Engineer: What surface does the binder cover on this target, a Bacillota protein annotated as bacteriocin-protection, YdeI or OmpD-associated?

The target is MTVMKFEAELLGIKGWLIIRIPADISEMLPSRGMVMAEVEVKSERFEVPLEPDGEGSHWFKVDEALFQGMGLAVGDVLFLSIKPLKDWSEPVVPSDLNDSLDLFDVKTQWDKITVKARWEWIRWIRDTNNPQTREKRIETACSMLAAGKKRPCCFNNARCTEAYVSKNGVLDVSNN

The starting binder is PSAAELMAEFEEFNKDHPEILKKLMDYLKKYKNNPPTEDDELQFIDRMMDFMKVNKDHPELFDKFGDYIQQQ

The two are predicted to dock like this:
């Protein structure tokens, strides 16, 4: 796994702190979709998902506690090292999805699919601002898991799936 | 396997219910270069659930169909 080094500006978007991966660095990553990576900034090391920005590059959300501990401000230019990981950390399962997995008795199926597949289900479910659509996607995920299916069909892995900070599957930096 | 080999297998196993496979293929063709609406997506999922039901004795076909979609 190749370590990649670059500079990036710390951005604020709707109260989130994010870092964009430069296009030339992003092109060297092993996937146009999400890539789990170890990041080093100012001697701090942490693992984050490098998310697609919907335009062929990647970004990640910075933990506020880590950011404040390093004495950084929005607009600061950071020197980063990133290293793609083969073993991915688990996604945080949203409470509504978790409750539905229990309700429909498919936790065993959920635990048997790959970590990457669990990320794909969560990313597909969250890729909407419509609560009714989200609920339908959760129900569909449970039905498909009950039927022995491992991953969502028709999910576009290259979209920015954080609807809060995106428009039409593209990261929206215009509201810094 | 090639996309043609996969399609031949789907057609063979769905010969008694060709309308399901046809509806799935029509959807993929219509939205190949255009994003579907969220309602269109849900209708496609219903057809995928029909495909699983008809092919319950061959559960590997659904996974192969997912692979076919990703090749497109």
């Amino acid at each position: 796994m190749t370590v990649m080094k670059f500079e990036a500006e710390l951005l604020g978007i709707k109260g989130w702190l994010i870092i964009r991966i430069p296009a030339d660095i992003s092109e060297m990553l092993p996937s146009r979709g999400m890539v789990m990576a170890e990041v080093e900034v100012k001697s701090e090391r942490f693992e984050v998902p490098l998310e697609p920005d919907g335009e062929g590059s990647h970004w990640f959300k910075v933990d506020e506690a880590l950011f404040q501990g390093m004495g950084l401000a929005v607009g600061d230019v950071l020197f980063l090292s990133i290293k793609p990981l083969k073993d991915w950390s688990e996604p945080v399962v949203p409470s509504d999805l978790n409750d539905s997995l229990d309700l429909f008795d498919v936790k065993t199926q959920w635990d048997k699919i790959t970590v990457k597949a669990r990320w794909e289900w969560i990313r597909w479910i969250r890729d909407t601002n419509n609560p009714q659509t989200r609920e339908k996607r959760i129900e569909t995920a449970c039905s498909m898991l009950a039927a022995g299916k491992k991953r969502p069909c028709c999910f576009n892995n290259a979209r920015c799936t954080e609807a809060y900070v995106s428009k039409n599957g593209v990261l929206d930096v215009s509201n810094n | 396997p090639s996309a043609a080999e996969l399609m031949a297998e789907f057609e063979e196993f769905n010969k008694d219910h060709p309308e399901i496979l046809k509806k799935l293929m029509d959807y993929l063709k219509k939205y190949k270069n255009n994003p579907p609406t969220e309602d269109d997506e849900l209708q496609f999922i219903d057809r995928m659930m029909d495909f699983m039901k008809v092919n319950k004795d061959h559960p590997e076909l659904f996974d192969k169909f997912g692979d076919y979609i990703q090749q497109q």

Analyst: A helix and nearby loops, mixing nonpolar patches with basic side chains. Every structure and binding effect here is computed, not measured. Residues we number above 100 are the target's; the rest are the binder's.

Engineer: In the binder's third helix, E41 forms a salt bridge with R137 and hydrogen-bonds and packs with W124, while M52 touches A147. Is E41→F/M52→Y deleterious?

Analyst: Yes, it is predicted to be. No reliable pose emerges. Phenylalanine cannot pair with arginine's charge as glutamate does, though either change could be responsible.

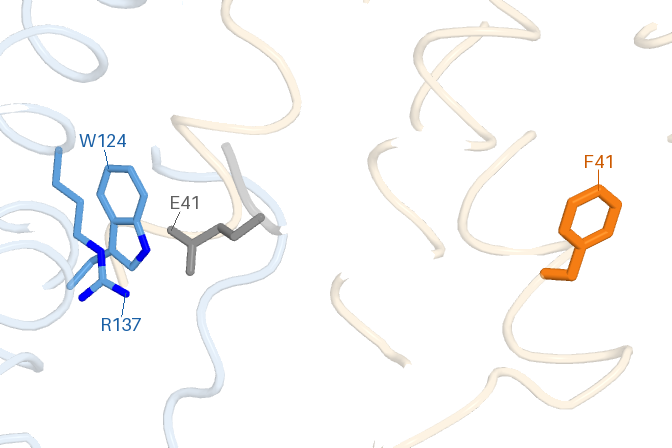
E41→F overlaid on the earlier pose near W124 and R137, with the old side chain gray, the new orange and target residues blue. In every panel, a dashed line is a polar contact in that particular model; the text goes by what most predictions agree on, which may be fewer bonds.

Engineer: Does E41→W/M52→W, replacing those same contacts, strengthen binding?

Analyst: No, predicted binding gets weaker, and the placement is uncertain. Two bulky rings may fit poorly, and the acid is gone again.

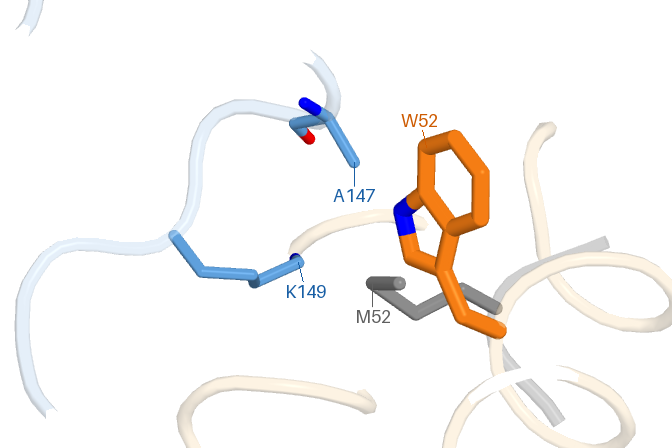
M52→W overlaid near A147 and K149.

Engineer: F62, in the fourth helix, rests against M144 and K149. How would you describe the impact of E41→F/F62→Q?

Analyst: Negative, by prediction, with no dependable pose. Besides removing the acid, this mutant probably sacrifices nonpolar cover for M144.

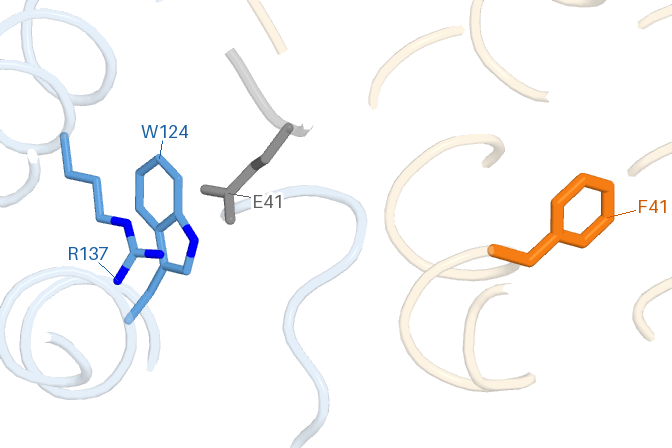
E41→F overlaid near W124 and R137.

Engineer: In the third helix, E38 hydrogen-bonds to T128 and T133, and I45 sits against W124 and T140. Does E38→H/I45→L do anything?

Analyst: Yes, it strengthens predicted binding and becomes the working design. H38 packs against N130, Q132 and T133, hydrogen-bonding to the latter two, while L45 meets W124 and K136. M52 gains M144, and E41 leaves W124 but keeps R137. Histidine's polar ring may suit this polar patch, though the changes cannot be credited separately.

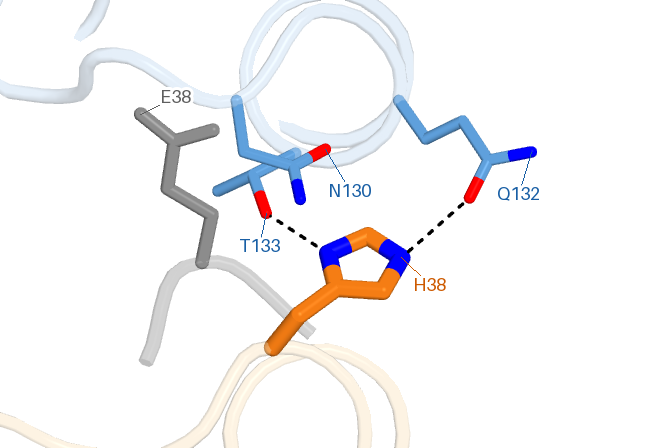
E38→H near N130, Q132 and T133, with the old binder overlaid on the new pose.

Engineer: G66, in the fourth helix, only grazes C153. Is E41→F/G66→T, which also removes the R137 bridge, deleterious?

Analyst: Yes, severely so in the prediction, and no trustworthy pose remains. Losing the bridge is a plausible cause, which leaves threonine's own effect unknown.

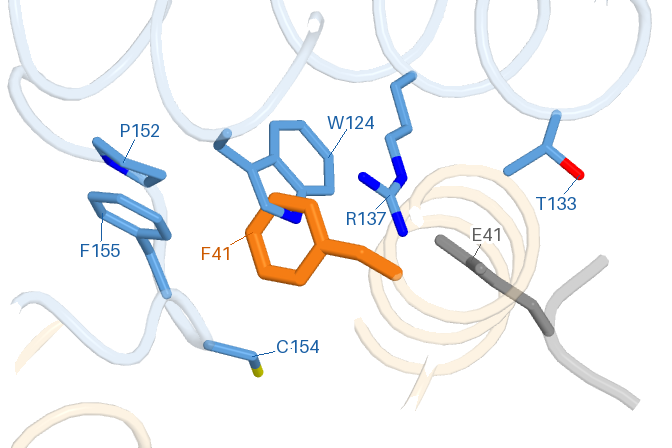
E41→F overlaid near W124, T133 and R137.

Engineer: H38 lies against N130, Q132 and T133, and nearby M48 against C153 and C154. Does H38→N/M48→L strengthen binding?

Analyst: No, predicted binding gets much weaker, with no settled pose. Asparagine offers less packing surface than histidine, and branched leucine may not reach the cysteines as methionine does.

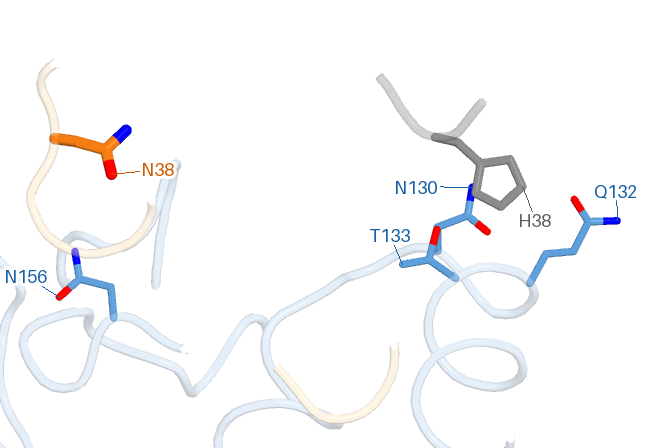
H38→N overlaid near N130, Q132 and T133.

Engineer: What is the impact of E41→D/L45→H, altering the partner of R137 and the leucine against W124 and K136?

Analyst: Most likely very negative; the prediction cannot place the binder reliably. Aspartate keeps the charge but may be too short, and histidine brings polarity to a nonpolar contact.

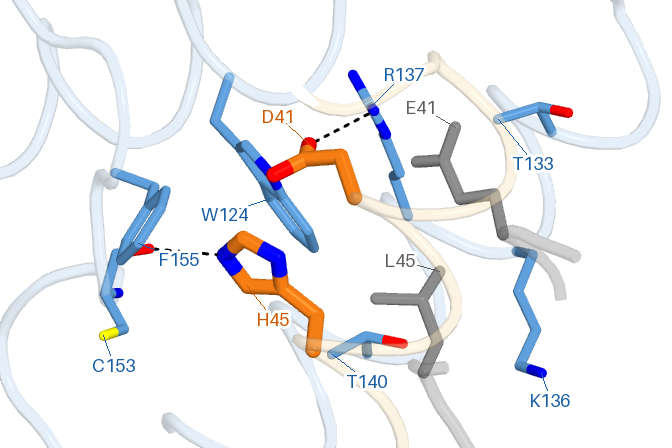
L45→H and E41→D near W124, K136 and R137.

Engineer: Does E41→S alone, at the R137 bridge, do anything?

Analyst: Yes, it greatly weakens predicted binding and leaves the pose uncertain. This isolates position 41. Serine is small, so crowding is an unlikely explanation; the missing salt bridge is a better one.

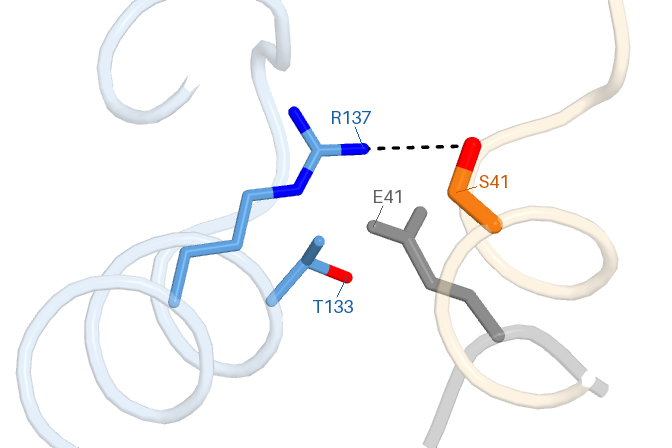
E41→S near T133 and R137.

Engineer: L42, beside that glutamate, touches K136, and G66 still skims C153. Is L42→I/G66→L deleterious?

Analyst: No, it is predicted to be highly advantageous, and this is now the working design. I42 keeps K136, and L66 packs against C153. Elsewhere, M49 gains T140 and D63 forms a salt bridge with K149. Leucine plausibly fills space that glycine leaves empty and steadies the helix, although isoleucine may contribute.

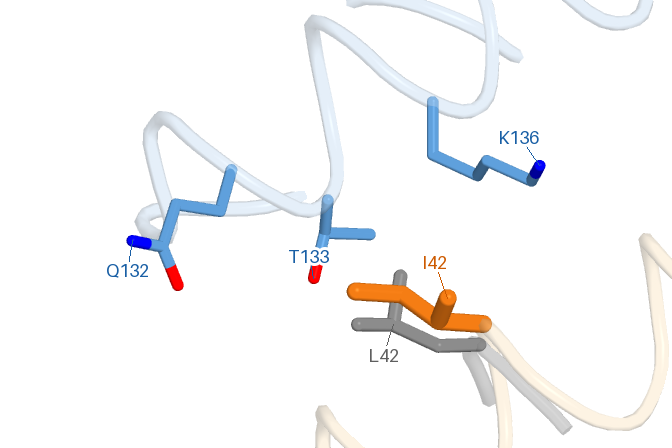
L42→I near Q132, T133 and K136.

Engineer: K22 in the second helix and R47 in the third have no lasting target contact. Does K22→Q/R47→Y strengthen binding?

Analyst: Yes, in the prediction, so both carry forward. Neither new residue holds the target, though I42 gains T133. Shedding positive charge might help against a basic surface, but the contacts offer no clear explanation.

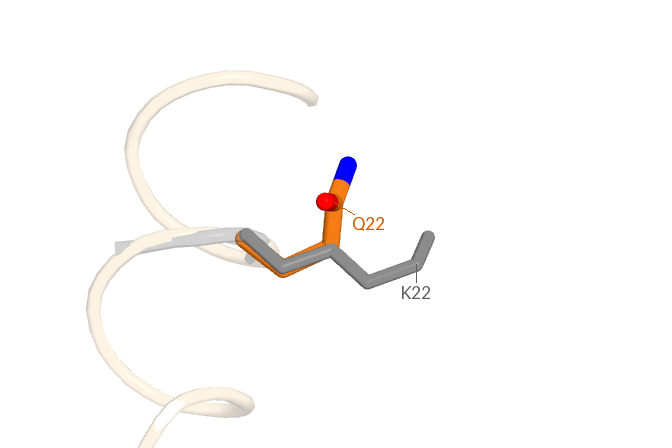
K22→Q, with no target residue close enough to draw.

Engineer: I42 now sits against Q132, T133 and K136, while E41 pairs with R137. How would you describe E41→P/I42→D?

Analyst: Strongly negative, as modelled. The binder shifts: D42 takes over the R137 bridge, and P41 merely brushes N130 and T133. Y27, L28 and Y31 meet F155, but H38 loses N130, F44 loses C154 and M52 loses M144. A relocated bridge apparently isn't enough, and proline may distort the helix.

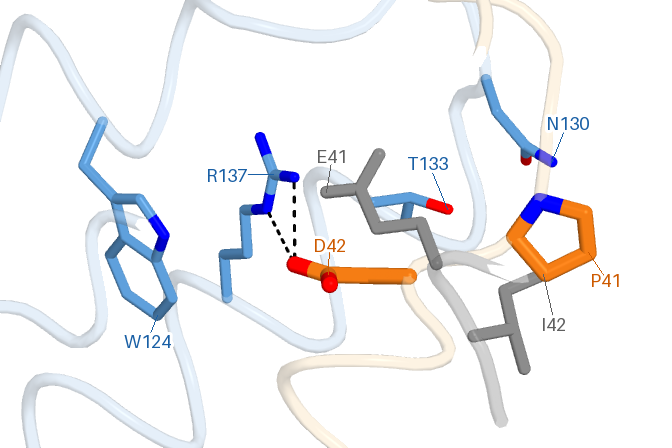
I42→D and E41→P near N130, T133 and R137, with the old binder overlaid on the new pose.

Engineer: Does E41→D/I42→F do anything at those same contacts?

Analyst: Yes, predicted binding drops sharply, with no credible pose. Aspartate may again fall short of R137, or phenylalanine may crowd the target's helix.

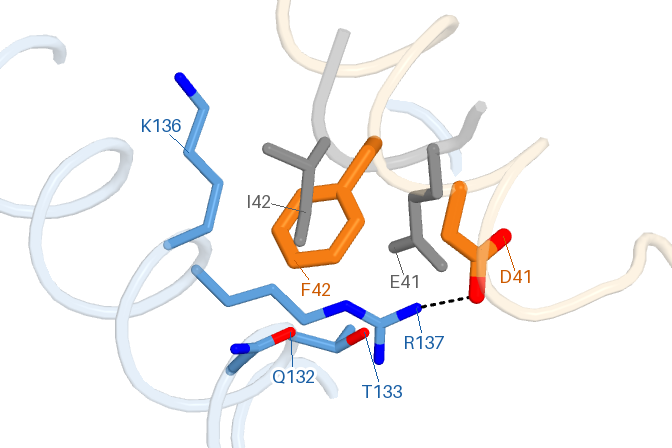
I42→F and E41→D near Q132, T133, K136 and R137.

Engineer: L66 rests on C153. Is L66→M deleterious?

Analyst: No, it is predicted to be advantageous and joins the working design. M66 keeps C153 and adds M144 and R151. Its longer, flexible chain probably spans this patch better than leucine's.

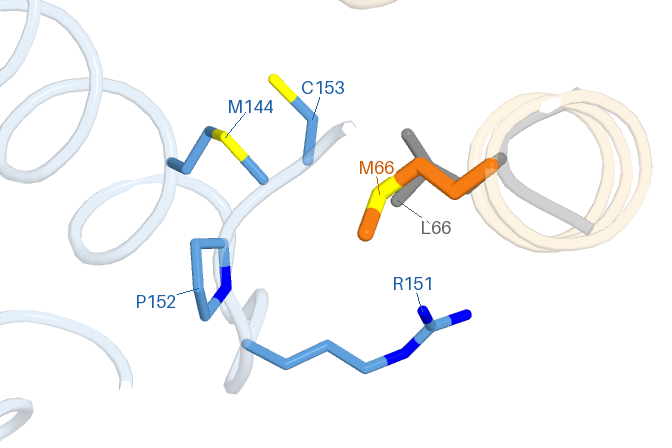
L66→M near M144, R151 and C153.

Engineer: M66 covers that patch, and Q70, a turn further along, lightly touches R151 and F155. Does M66→R/Q70→F strengthen binding?

Analyst: No, predicted binding gets far weaker. F70 packs against C154 and F155. R66 keeps C153 but loses M144 and puts positive charge beside R151, while I42 loses T133. Repulsion and lost packing probably outweigh anything the ring adds.

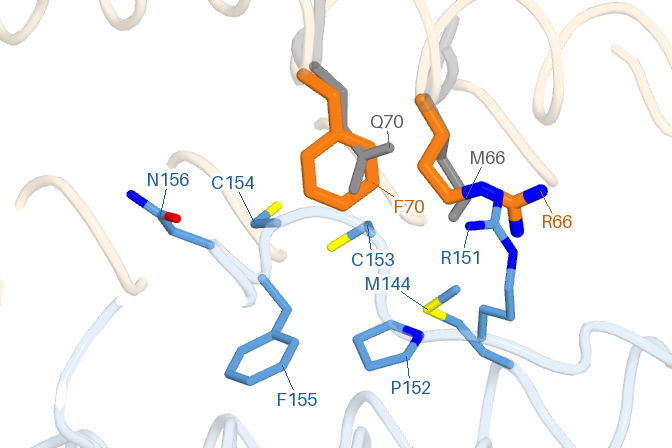
M66→R and Q70→F near M144, R151, C153, C154 and F155.

Engineer: M52 lies against M144, A147 and K149, and E41 still bridges to R137. What is the impact of E41→V/M52→V?

Analyst: Very negative, by prediction, without a stable placement. Valine lacks glutamate's charge and methionine's reach, and both losses may matter.

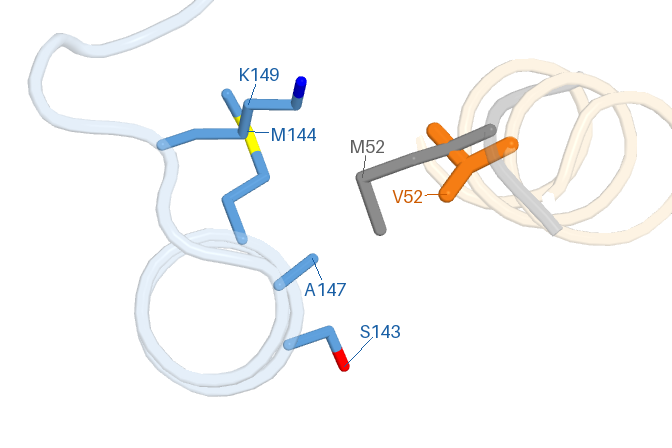
M52→V overlaid near S143, M144, A147 and K149.

Engineer: Which design is best overall, and what does this target want?

Analyst: The one carrying K22→Q/E38→H/L42→I/I45→L/R47→Y/G66→M. It is predicted to bind far better than the start, with a confidently modelled interface.

Its sequence is PSAAELMAEFEEFNKDHPEILQKLMDYLKKYKNNPPTHDDEIQFLDYMMDFMKVNKDHPELFDKFMDYIQQQ

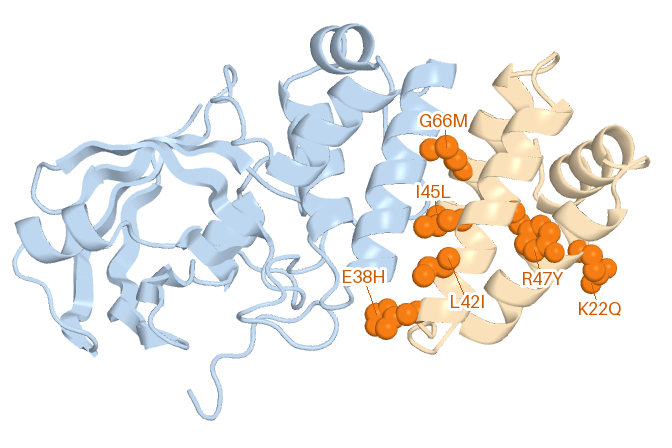
The final complex, with the target pale blue, the binder pale orange and side chains differing from the start as orange spheres.

Analyst: The predictions favor acids facing the target's basic residues. E41 with R137 has the clearest support, since every mutant replacing it fares worse. D46 with K136, D63 with K149 and D67 with R151 follow the same pattern, though none is varied.

They also favor histidine at 38, packing against N130 and hydrogen-bonding to T133, and aliphatic side chains at 42 and 45 along K136 and W124. M49, M52, F62 and M66 surround M144, while F44, M48, M66 and I69 cover C153 and C154. At 66, flexible methionine does best among the residues tried.

They argue against removing the glutamate at 41. More tentatively, because those changes come paired, they also disfavor shortening it, placing positive charge beside R151, or trading nonpolar contacts for polar ones.